Interviewer: The target is a DUF4397 domain-containing protein from Lachnospiraceae, possibly just one domain of it.

Target sequence: MYPVWGAGGLTSLPTDDTITLQPGYVYAVSYVFLATPEPGNYFQILPFMNGTPRLLYSFTGNAANGRNAAASAFFLTNEALYEPVDLSFSLTYPDTVRNIDISGAVSIYPAAIAVSEEFF

Starting minibinder: DDDDDDDSLLIDATGEGAVADALVAIEAFLRSKGVSEARIARRLARASRWFTRAAAYLRRRLPGDPRMYLFFFYRDDDDDDD

Predicted structure:
């Protein structure tokens, strides 16, 4: 369903770019993606966890009258408390985008240990 | 893999010098795809500025050495004469 939205979008990068979050933690995830869609266009970043889209963490970068657009987010996730999570990102942009460069960075930090909630 | 037109790189950028290492990898990747030297230079200059700002921003948000990943992707729909 999602891969057809935007018609020119990507659900994954060609290099099989998944990041595995080992279980047992609450993770802090921060991302920033910078891109050059044509003016008046946009791009969208959508995180997937174990193949499921996470719309709450999805953001869009808009290029108004220039080509520079950015999408960023910071979130905590407990999806990997009890099982590993494969984290990936899809890039989506409309058919009117002909040329685009994207440079992104993602940071991941185990922010809390989930195994002893009764202690606190 | 027949989808070479969707060219991307994921780079584990944890540690010192990661942006410089990413730019070397991106240069080699673009050259292997036959991208002209002028277009390589333009894309590397842009990527250099963006990765440097992005990495600095993300490192300031978290303590210690978080795991860092850099993504690079480009698409040209055939207006490649600059």

How does the binder sit?

Designer: Its second strand pairs with the target's strand from Ile100 to Ile108. Its second helix lies across the neighboring sheet, where binder Arg43 and Arg46 form salt bridges with target Asp101. All structures and binding changes here are computed predictions, not observations.

Interviewer: The first mutant is R67Y+F73H, in the second strand. Both old residues make backbone bonds to the target, and Phe73 also contacts target Leu13, Leu91 and Ile102.

Designer: It ranks far better and becomes the parent, the design to beat. Tyr67 lies along target Gly9 to Thr11, hydrogen-bonding to the Leu10 backbone, while His73 bonds to target Tyr93. Rings that combine packing with hydrogen bonding probably suit these sites, though the credit can't be divided.

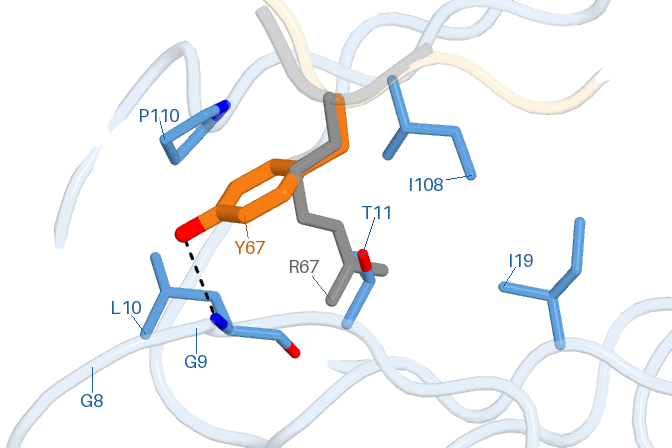
R67Y near target Gly9, Leu10, Thr11 and Ile108, with the old side chain gray, the new one orange and target residues blue. Only one of the repeated predictions is pictured each time, with dashes for its possible hydrogen bonds; the discussion ignores those that don't recur across predictions.

Interviewer: What about I11M+R43N? Ile11, in the first strand, grazes target Leu13, and Arg43 pairs with Asp101.

Designer: It ranks far worse, with no reliable placement on the target. Asparagine is short and uncharged, so a lost salt bridge is plausible, but Met11 could contribute.

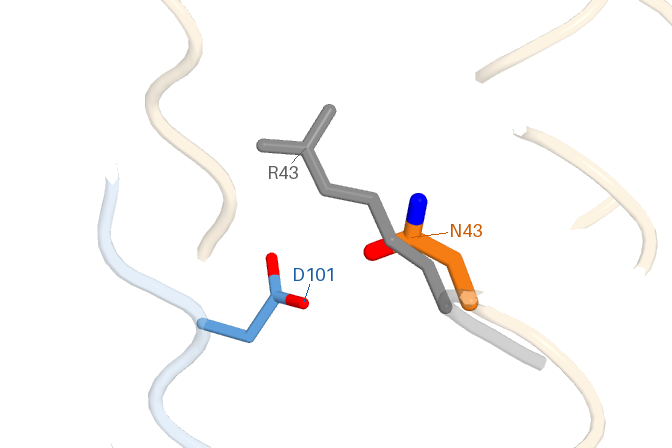
R43N beside target Asp101.

Interviewer: In L58T+F71T, helical Leu58 starts against target Val32, Ala105 and their neighbors, and Phe71 against target Phe33, Leu91, Ile102 and Gly104.

Designer: That is predicted to destabilize the complex greatly, and again the pose is uncertain. Small, polar threonines probably can't cover these hydrophobic patches.

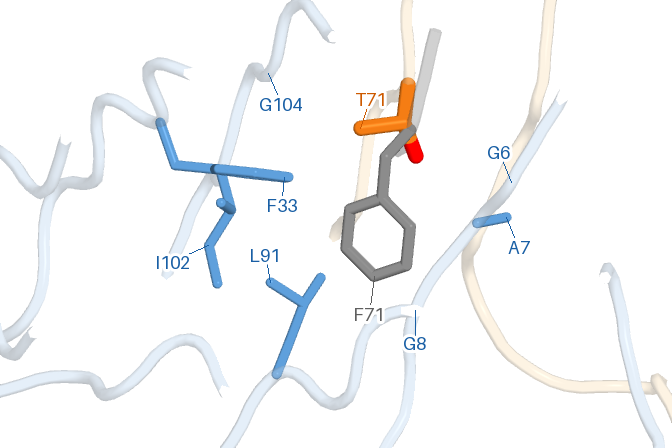
F71T near target Phe33, Leu91, Ile102 and Gly104.

Interviewer: And L10K+R75Y? Binder Leu10 contacts target Leu13, Asp17 and Ile19. Arg75 lies against target Tyr93 and bonds to the Val97 backbone.

Designer: Expect it to hurt badly. The binder shifts, Lys10 only brushes target Asp16, and Tyr75 contacts just Arg98. Lysine likely suits the hydrophobic site poorly, and tyrosine doesn't reproduce arginine's bonding.

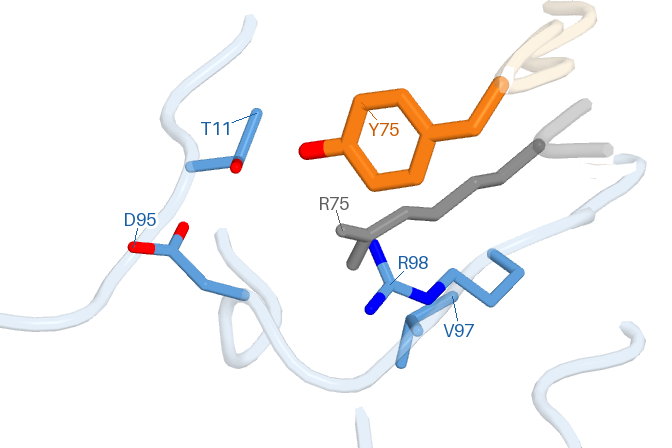
R75Y near target Asp95, Val97 and Arg98, with the old binder overlaid on the new pose.

Interviewer: P63Y+H73W replaces a loop proline resting on target Tyr109 and the histidine bonded to target Tyr93.

Designer: This ranks far below the parent. Tyr63 finds no lasting partner, and Trp73 keeps target Leu91 and Ile102 but loses Tyr93. That missing bond or an altered loop could be responsible.

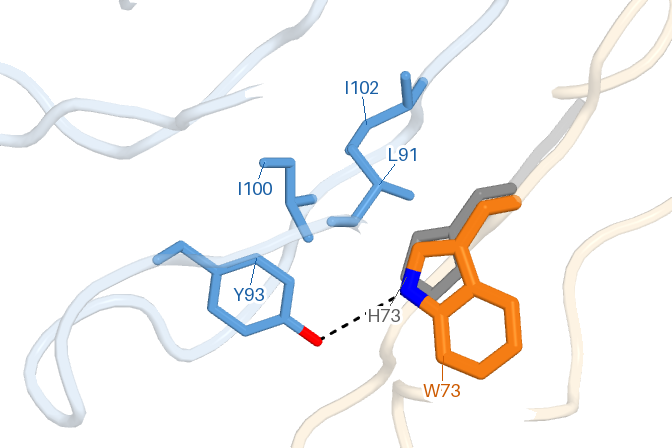
H73W among target Leu91, Tyr93 and Ile102.

Interviewer: How about W50N+L70F? Helical Trp50 spreads over target Leu34 to Thr36, Asn68 and Ser103, while Leu70 meets target Ala105.

Designer: It is predicted to stabilize the complex, so both mutations join the parent. Asn50 retains only Leu34, Phe70 still meets Ala105, and binder Tyr67 gains target Trp5. The contacts don't clearly explain the gain, but the big tryptophan seems dispensable.

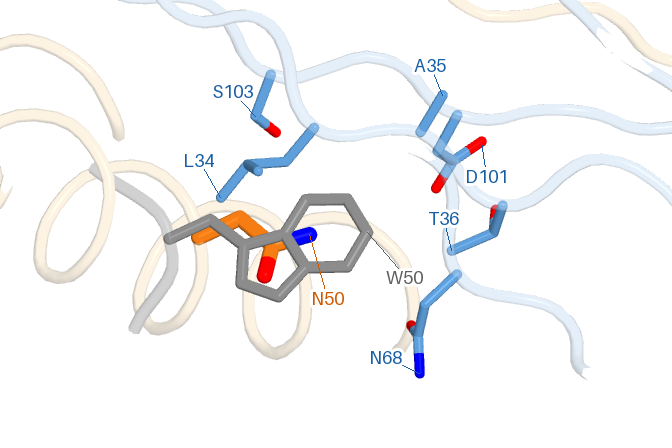
W50N near target Leu34, Thr36, Asn68 and Ser103.

Interviewer: Take T14E+Y74F. Thr14, in a loop, has no stable target contact, and Tyr74 skims target Ile100 and Asp101.

Designer: The mutant ranks worse. Neither replacement gains contacts, but the pose moves and binder Leu10 leaves target Leu13, Asp17 and Thr18. The effect may be indirect, through the binder's loop.

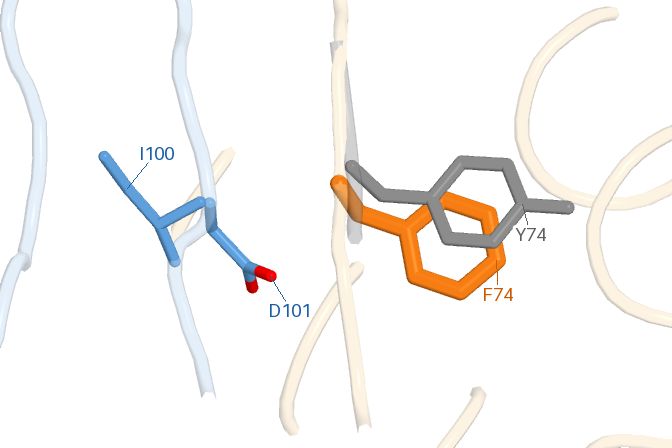
Y74F beside target Ile100 and Asp101.

Interviewer: What of L62M+R75K? Loop residue Leu62 lightly touches target Ser30, Phe74 and Ser107. Arg75 contacts target Tyr93 and Arg98 and bonds to the Val97 backbone.

Designer: The ranking is about level, so the parent stays. Met62 reaches target Ala28, Ser30 and Tyr109 without evident benefit. Lys75 keeps arginine's contacts, suggesting either long, positive side chain serves.

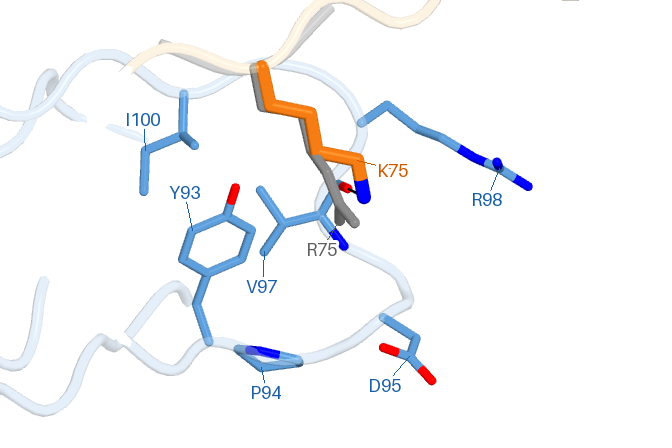
R75K near target Tyr93, Val97 and Arg98.

Interviewer: Y74F+R75K combines two of those mutations, at the tyrosine skimming target Asp101 and the arginine bonded to Val97.

Designer: Essentially no change is predicted. Phe74 remains peripheral and Lys75 preserves the bond. Since Y74F is tolerated here, T14E becomes the likelier cause of the earlier loss.

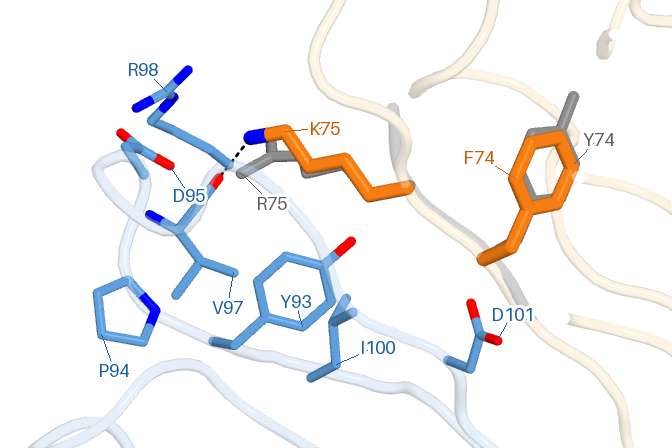
Y74F and R75K near target Tyr93, Val97, Ile100 and Asp101.

Interviewer: Then L10Y+A47I? Binder Leu10 sits against target Leu13 and Asp17 to Ile19, with a backbone bond to Asp16. Helical Ala47 grazes target Ser103.

Designer: It is expected to hurt. Tyr10 adds a hydrogen bond to the target's Phe89 backbone, Ile47 makes only slight contact, and binder Tyr67 loses target Trp5. The contacts leave the cause unclear, but an extra bond doesn't guarantee a better rank.

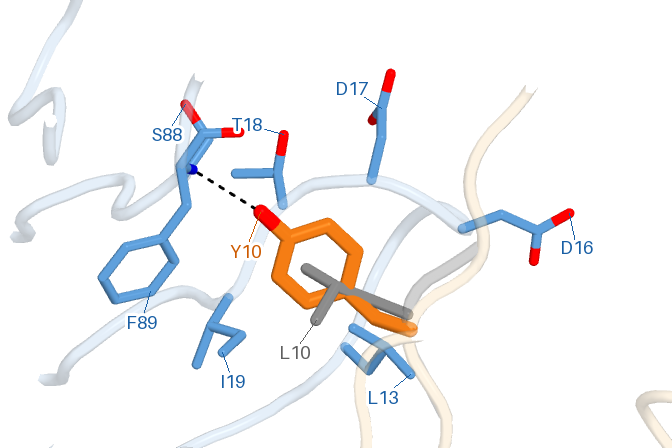
L10Y near target Leu13, Asp16, Ile19 and Phe89.

Interviewer: T14V+R43F changes the threonine that lacks a target partner and the arginine paired with target Asp101.

Designer: A large destabilization is predicted. Phe43 touches Asp101 but can't form a salt bridge, and Val14 finds no partner. The pose shifts and binder Leu10 loses contacts, as with T14E, so both the charge and the loop may matter.

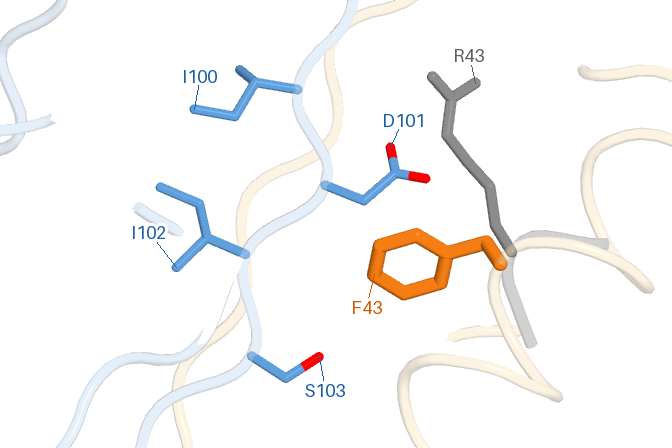
R43F near target Asp101 and Ser103.

Interviewer: What happens with F71W+F72M? Phe71 contacts target Phe33 and Gly104, while Phe72 just brushes target Ile102 and Ser103.

Designer: It ranks worse. Trp71 reaches target Leu91 and Ile102, and Met72 rests on Ser103, but binder His73 loses its bond to target Tyr93. The larger ring may disturb the strand, or losing Phe72 may be the cost.

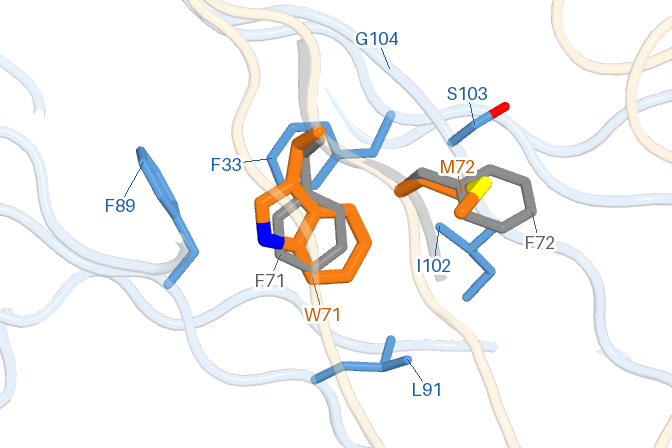
F71W and F72M near target Phe33, Leu91, Ile102 and Ser103.

Interviewer: In L9M+F72M, Leu9 of the first strand starts against target Asp16, and Phe72 at the fringe of Ile102 and Ser103.

Designer: This is expected to hurt considerably. Both methionines make only glancing contact, and binder Phe71 loses target Gly104. Perhaps the original residues hold the binder's strands in shape better than flexible methionine.

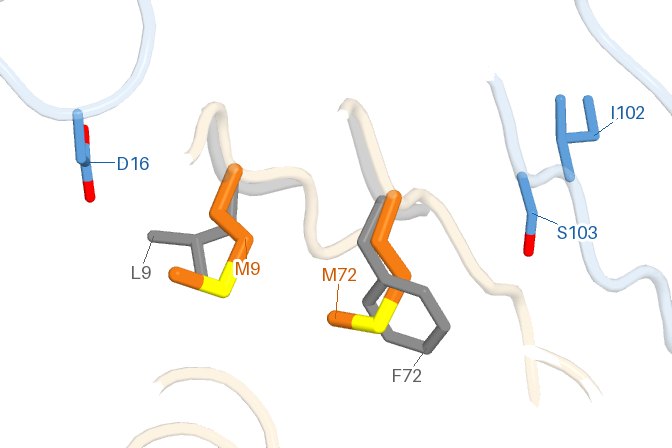
L9M and F72M with target Asp16, Ile102 and Ser103.

Interviewer: And Y69F+F71Y? Tyr69 bonds to target Thr11 and the Ser12 backbone and contacts Leu13, Ile19 and Ile108. Phe71 meets target Phe33 and Gly104.

Designer: It ranks about even with the parent. Phe69 gives up the hydroxyl's bonds but keeps Ile19 and Ile108, and Tyr71 matches the old contacts. The rings probably matter more than the hydroxyls, unless the changes offset each other.

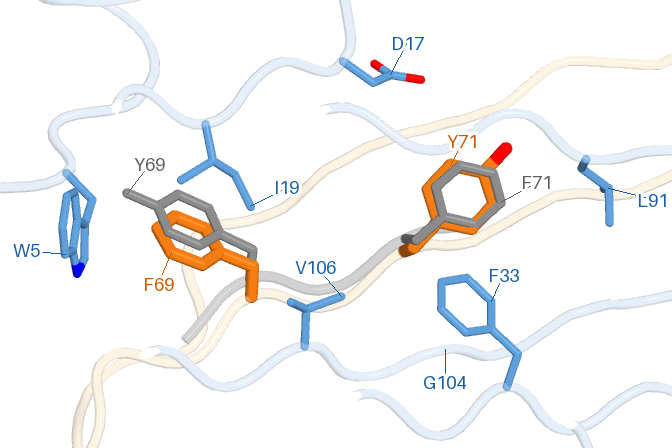
Y69F and F71Y near target Ile19, Phe33, Gly104 and Val106.

Interviewer: Consider F51I+F72M. Helical Phe51 covers target Ser103 and Gly104, and Phe72 skims Ile102 and Ser103.

Designer: The pair is predicted to destabilize the complex. Both replacements only graze the target, and isoleucine likely covers this flat stretch less well than a ring. Every mutant containing F72M ranks worse, which casts suspicion on it, though it never appears alone.

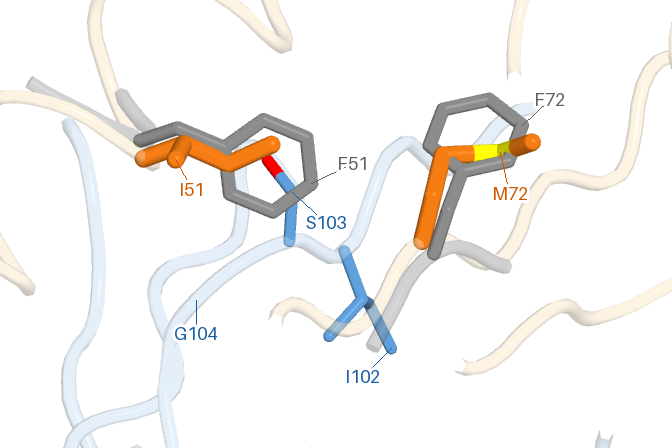
F51I and F72M beside target Ile102, Ser103 and Gly104.

Interviewer: What about R53Q+A54L, in the second helix? Arg53 brushes target Leu34, and Ala54 lightly touches target Val32, Leu34 and Ala105.

Designer: The prediction is roughly neutral. Gln53 has no stable partner. Leu54 fills in against target Val32, Leu34 and Ser103 to Ala105, but binder Phe51 and Leu58 lose contacts, so packing may simply be traded.

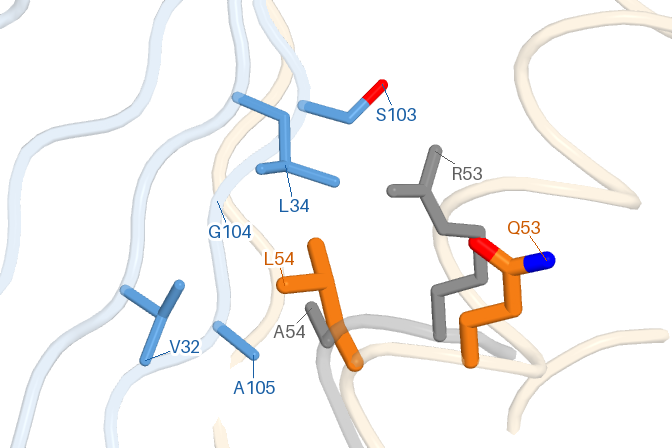
R53Q and A54L near target Val32, Leu34 and Ala105.

Interviewer: Which design is best overall?

Designer: The one carrying R67Y+F73H and W50N+L70F. It ranks far better than the start, with a confidently predicted interface.

Final sequence: DDDDDDDSLLIDATGEGAVADALVAIEAFLRSKGVSEARIARRLARASRNFTRAAAYLRRRLPGDPYMYFFFHYRDDDDDDD

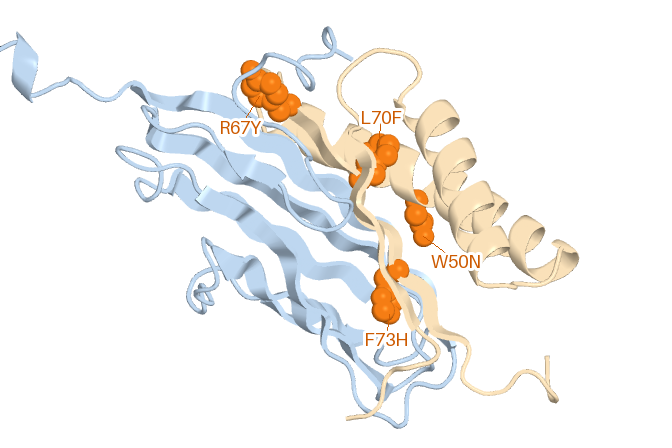
The final complex, with the target pale blue, the binder pale orange and side chains that differ from the start as orange spheres.

Interviewer: So what does this target want from a binder?

Designer: The predictions favor a strand paired along target Ile100 to Ile108 and lined with rings. That means binder Tyr67 against the target's Gly9 to Thr11 loop, phenylalanine or tyrosine at 69 and 71, and His73 bonded to target Tyr93. Arginine or lysine at binder position 75 reaches the target's Val97 backbone.

Around that strand, they favor hydrophobic binder residues: Leu10 near target Leu13 and Ile19, Phe51 over target Gly104, and Leu58 by target Val32. Binder Arg43 and Arg46 complement target Asp101, and a small residue can serve at position 50.

Since the mutations come in pairs, individual blame is tentative. Still, the predictions argue against removing the charge at binder position 43, putting threonine at 58 and 71, lysine or tyrosine at 10, or tryptophan at 71 or 73. They also favor keeping binder Thr14 and Phe72, although neither makes much contact with the target.